The target is UPF0102 protein ENH93_03745 from Gammaproteobacteria.

Target sequence: MKPNDNTRHQSGPQPVAPAKRRATGLAHEVLAAQYLTRQGLHLIESNFNCRVGEIDLIMKDEDTLVFVEVRYRTRADFMDPVTSVDYRKQKKLLRSATTYLKYRGLTDRVPCRIDVLGIRQSGRQGETEFNWIKNAIQQRY

Starting minibinder: MLSLKEAVKKVLKLLGMKEKDAIEMKGMYGLFVPKERKKEVEEILKGQNVEMHILSKNENYLFVVIVPKEEQ

All structures and effects on binding are computed estimates, untested by experiment.

## Variant 1

Can F32W, H53N, K57E and N60K together be regarded as beneficial for engaging the target?

Result: No, they are predicted to be detrimental. In the starting baseline, binder F32 packs against target R38, H53 against target K20 and A23, and K57 hydrogen-bonds with target G126, backbone to backbone. Binder N60 has no lasting contact. The variant has no reliable placement, so the cause is unresolved.

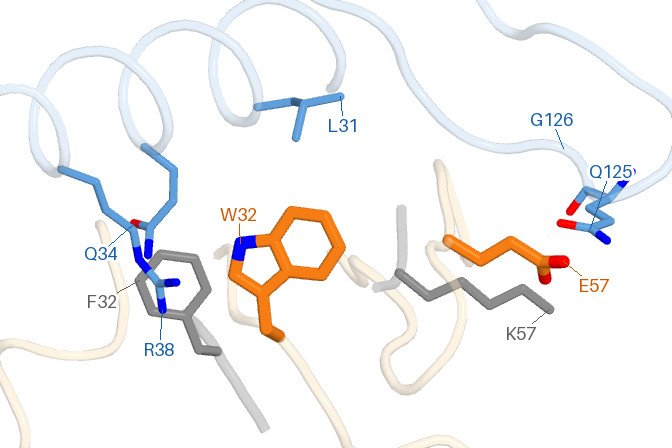
K57E and F32W near target R38 and G126, with old side chains gray, new ones orange and target residues blue. Here and below, any dashes link polar atoms that lie close in one sampled model; the description keeps to bonds found in a majority of the models.

## Variant 2

Is it true that L31F, H53M, S56K and K57Q would leave binding unaffected?

Result: No, predicted binding rises sharply, and all four enter the baseline. The binder shifts, and M53 lies against target A23 and A27, small nonpolar residues that plausibly suit methionine. Binder K56 bonds to target T128 through backbone, while Q57 exchanges the G126 link for backbone pairing and another hydrogen bond with T128. Binder F31 makes no consistent contact.

Elsewhere, binder L55 gains target H28 and N58 gains target E127, while K26 loses its hydrogen bond to target N47. No single mutation can take the credit.

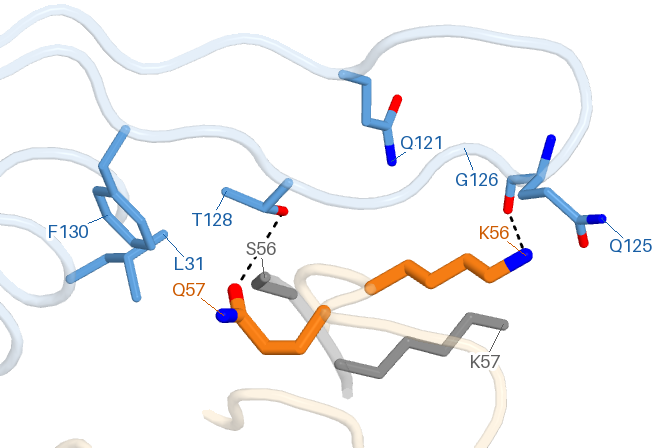
K57Q and S56K near target G126 and T128.

## Variant 3

Which better describes the K26E, K56R variant: a stronger binder than the baseline, or a weaker one?

Result: A much weaker one, by prediction, with no dependable pose. Binder K26, in a loop, rests on target S46 and N47, and in the starting design it forms a salt bridge with target E29. Glutamate might be repelled there, though K56R could also contribute.

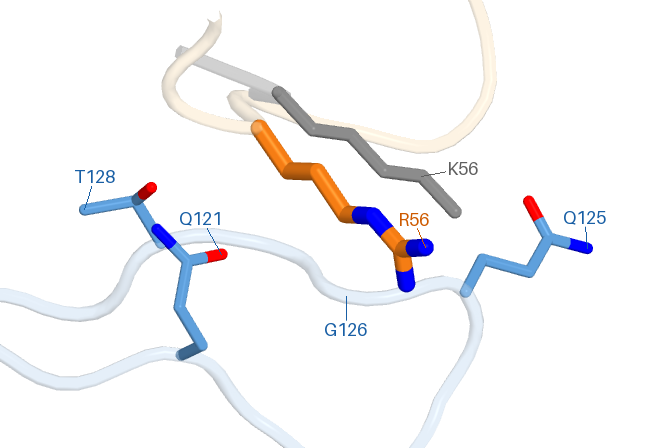
K56R near target Q125 and T128.

## Variant 4

Is the effect of M25F, L55T, Q57H and E59H on affinity positive, negative or null?

Result: Strongly negative in the model, which cannot settle on a placement. Binder M25 nestles among target E29, V30, L43, S46 and L57, where a rigid ring may fit poorly. Threonine offers less nonpolar surface than binder L55 presents to target A27, H28 and L31.

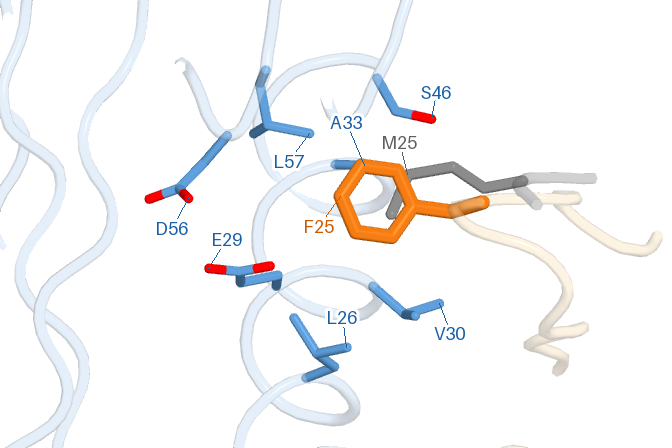
M25F near target E29, V30, S46 and L57.

## Variant 5

Can E24L, K56E, N58R and F63W be considered beneficial?

Result: No, they are predicted to be highly detrimental, leaving the pose uncertain. Binder F63 lies against target V30, L31 and Q34, where tryptophan may be too bulky. The mutations also reverse the charge at binder position 56 and replace N58, the partner of target E127.

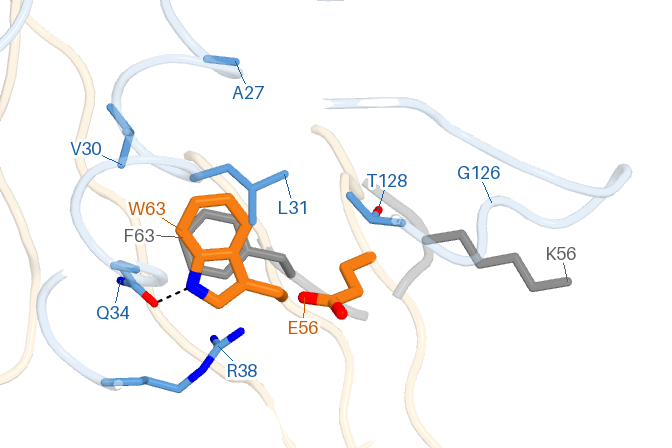
F63W and K56E near target V30, L31, Q34 and T128.

## Variant 6

Would G30N and K56R leave binding unchanged?

Result: No, predicted binding drops steeply, and no credible pose emerges. Binder G30 only grazes target V30, but adding a side chain could crowd that spot. Arginine keeps the charge of binder K56, and the backbone bond to target T128 does not explain why it would hurt.

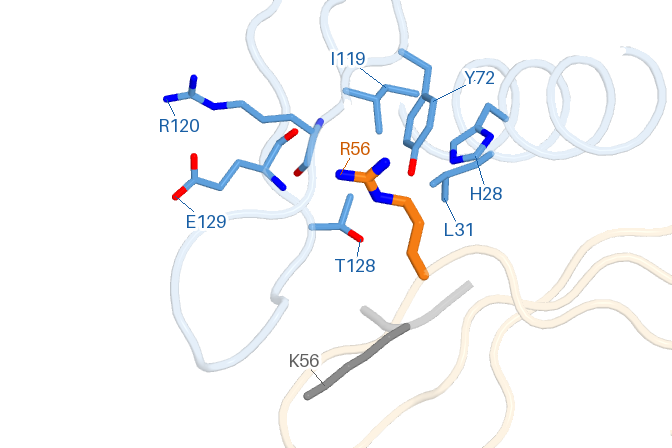
K56R near target T128 and E129, with the variant overlaid on the baseline pose.

## Variant 7

Is the M25H, K26E variant a stronger or a weaker binder than the baseline?

Result: It is predicted to be far weaker and cannot be placed reliably. Histidine brings a polar ring to where binder M25 meets target V30, L43 and L57. Like phenylalanine, it may lack the flexibility needed, though the neighboring charge reversal clouds that inference.

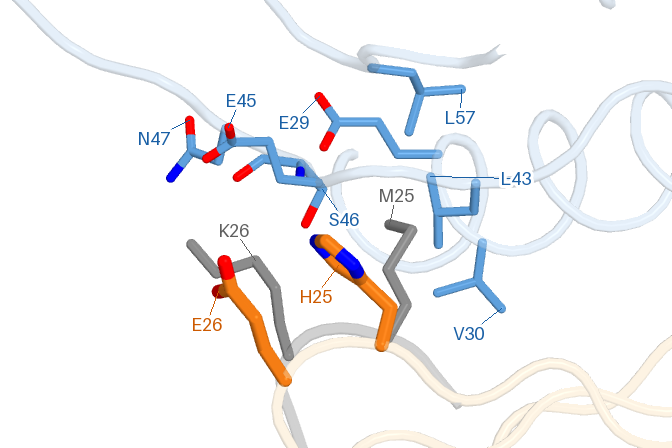
M25H and K26E near target E29, L43 and N47, overlaid on the baseline pose.

## Variant 8

Do E59H and V65A have a positive, negative or null effect on affinity?

Result: The computed effect is strongly negative, with no well-defined pose. Binder E59 merely brushes target Q125, whereas V65 sits against target A27 and V30. Trimming valine to alanine probably leaves a gap against this helix.

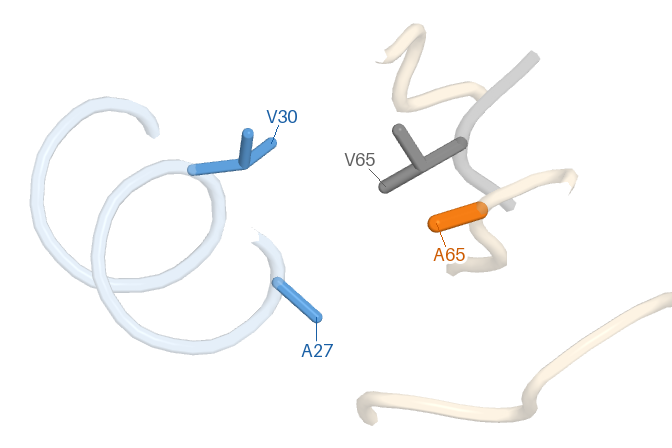
V65A near target A27 and V30.

## Variant 9

Can K26G, Q57E, E59G and F63L be regarded as helpful?

Result: No, they are expected to be very harmful, and the placement is unresolved. Glycine removes the binder side chain that meets target S46 and N47, and leucine may cover target V30, L31 and Q34 less fully than binder F63. The new glycines could also loosen the binder's loops.

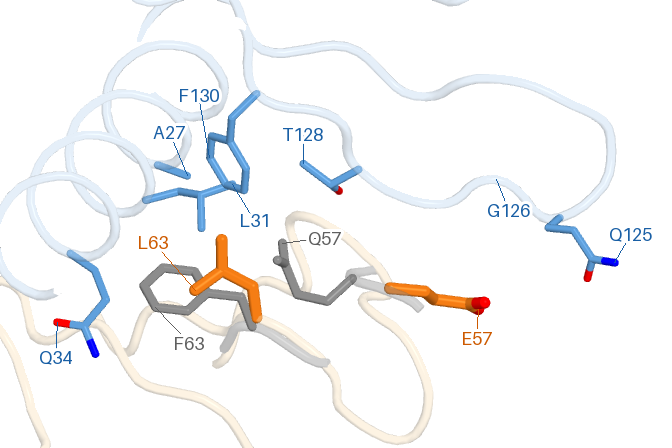
F63L and Q57E near target L31, Q34 and T128, overlaid on the baseline pose.

## Variant 10

Is it true that M28G and Q57Y would make no difference to binding?

Result: No, predicted binding drops. Binder Y57 keeps the backbone pairing with target T128, packs against target L31, T128 and F130, and hydrogen-bonds to target R38. But where binder M28 covers target L26 and V30, glycine scarcely reaches L26, and binder L55 loses target H28 and L31. The lost packing apparently outweighs these and other gains.

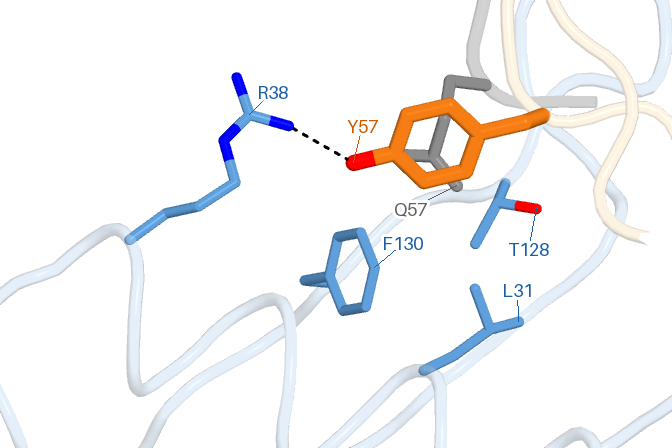
Q57Y near target L31, R38, T128 and F130.

## Variant 11

Which better describes the K56S, Q57E variant: stronger than the baseline, or weaker?

Result: Weaker, according to the prediction. Binder S56 now touches target L31, and E57 only skims target Q125, G126 and E127. Both positions lose their bonds to target T128, and a new backbone bond between binder L55 and target Q121 seems not to compensate.

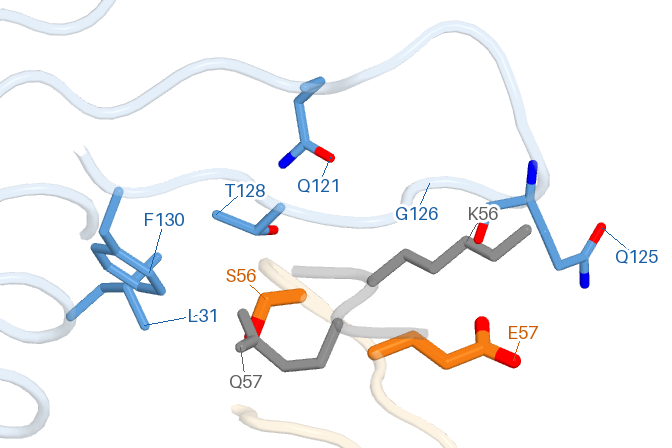
Q57E and K56S near target L31, Q121 and T128.

## Variant 12

Is the effect of K56R and E59R on affinity positive, negative or null?

Result: Strongly negative, as modeled, without a trustworthy pose. In the baseline, binder K56 bonds to target T128 and E59 lies at the fringe, by target Q125. K56R has now accompanied large predicted losses with different partners, which casts suspicion on it without isolating it.

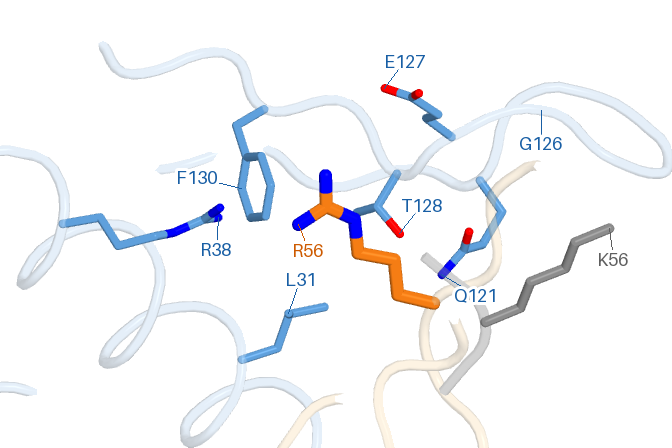
K56R near target E127 and T128.

## Variant 13

Can K26E and Q57E be counted as beneficial?

Result: No, they are predicted to be severely detrimental. Binder E26 hydrogen-bonds to target S46 but no longer packs against target N47. Binder E57 again loses target T128 and hardly reaches target G126 and E127. Acidic target residues near both positions may disfavor the added negative charge.

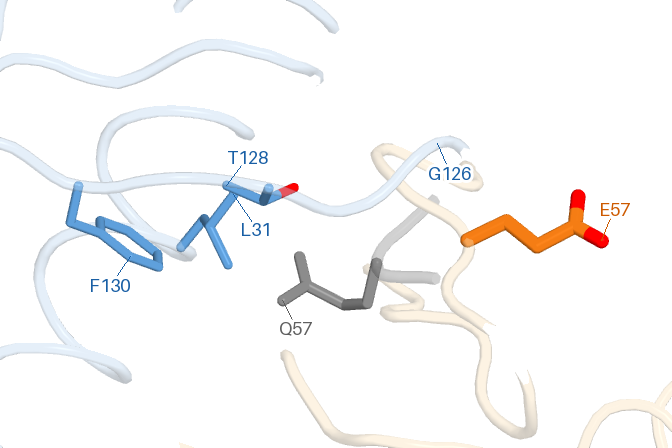
Q57E near target G126 and T128.

## Variant 14

Would Y61Q and F63Y leave binding unaffected?

Result: No, predicted binding rises, and both join the baseline. Binder Y63 keeps the ring's packing against target V30, L31 and Q34 and adds a hydrogen bond to Q34. Binder position 61 has no stable contact before or after, so the new hydroxyl is the likelier cause, though it is not tested alone. Binder M53 also gains target T24, while Q57 keeps only its backbone bond to target T128.

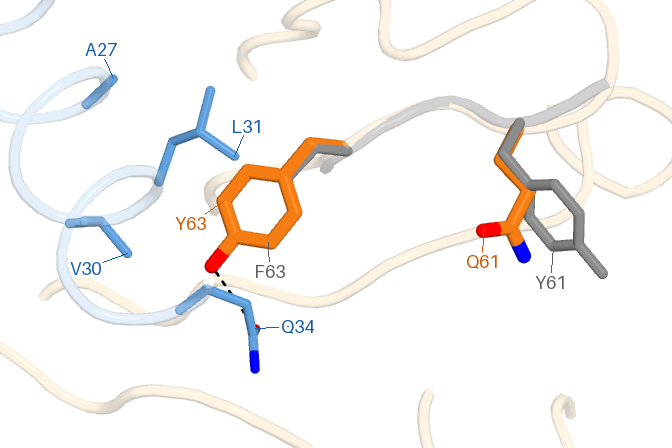
F63Y and Y61Q, with target V30, L31 and Q34.

## Variant 15

Is the I23L, E24D variant stronger or weaker than the baseline?

Result: Much weaker in the prediction, with no settled pose. Binder I23 packs against target V30, A33 and Q34, while E24 just grazes target L43. Both mutations look conservative, but leucine branches differently and aspartate is poorly suited to strands, so this binder strand may lose its fit.

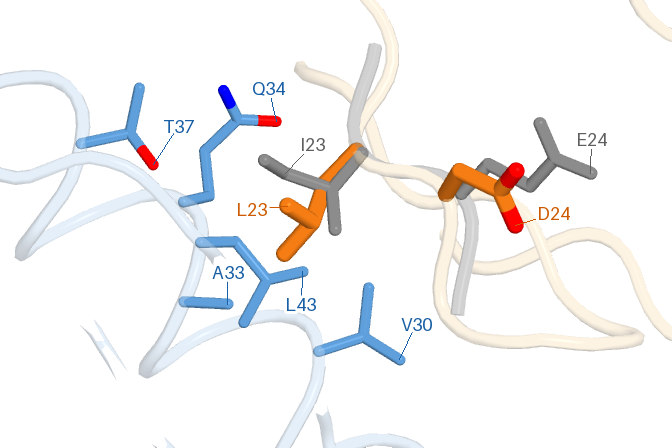
I23L and E24D near target A33, Q34 and L43, overlaid on the baseline pose.

## Variant 16

Do E19F, F32Y, Q57E and I66F affect affinity positively, negatively or not at all?

Result: Very negatively, by computation, and the placement is uncertain. Binder E19 and I66 have no regular target contact, while F32 rests against target Q34 and R38. The added hydroxyl cannot be judged separately, especially as Q57E has already accompanied loss of the pairing with target T128.

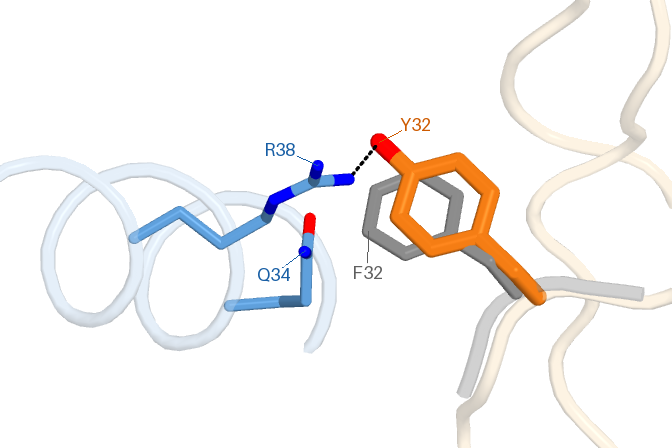
F32Y near target Q34 and R38.

## Variant 17

Can M28F, F31H, F32R and E51F be regarded as beneficial?

Result: No, they are predicted to be highly detrimental, with no reliable pose. Arginine at binder position 32 could repel target R38, and phenylalanine may fit target L26 and V30 less well than binder M28. Binder F31 and E51 make only glancing contacts, with target Q34 and K20 respectively.

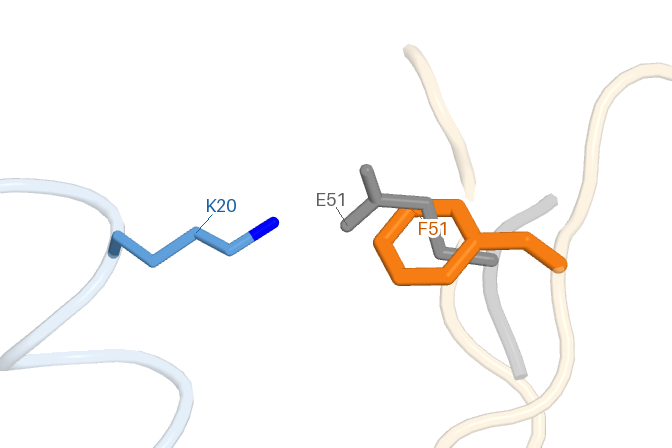
E51F near target K20, overlaid on the baseline pose.

## What the target wants

The best design is variant 14, which carries L31F, H53M, S56K, K57Q, Y61Q and F63Y and is predicted to bind far better than the start.

Final sequence: MLSLKEAVKKVLKLLGMKEKDAIEMKGMYGFFVPKERKKEVEEILKGQNVEMMILKQNENQLYVVIVPKEEQ

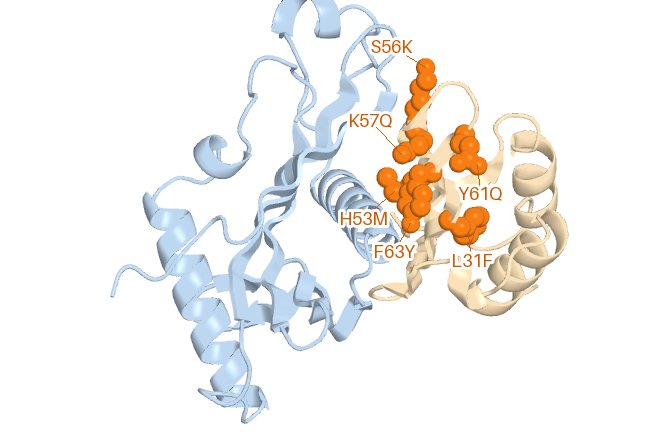
The final complex, with the target pale blue, the binder pale orange and mutated side chains as orange spheres.

The predictions favor nonpolar side chains along the target helix from A23 to R38, supplied by binder I23, M28, F32, M53, L55 and V65. They favor flexible methionine at binder position 25, reaching target L43 and L57, and at binder position 63 a tyrosine that both packs and hydrogen-bonds to target Q34. At the edges, they favor binder K26 against target N47, and K56 and Q57 holding target T128 through backbone bonds.

They disfavor variants with glutamate at binder position 26 or 57, arginine at 56, rings at 25, or smaller side chains at 28, 55 and 65. Because every variant combines mutations, each of these preferences remains an inference.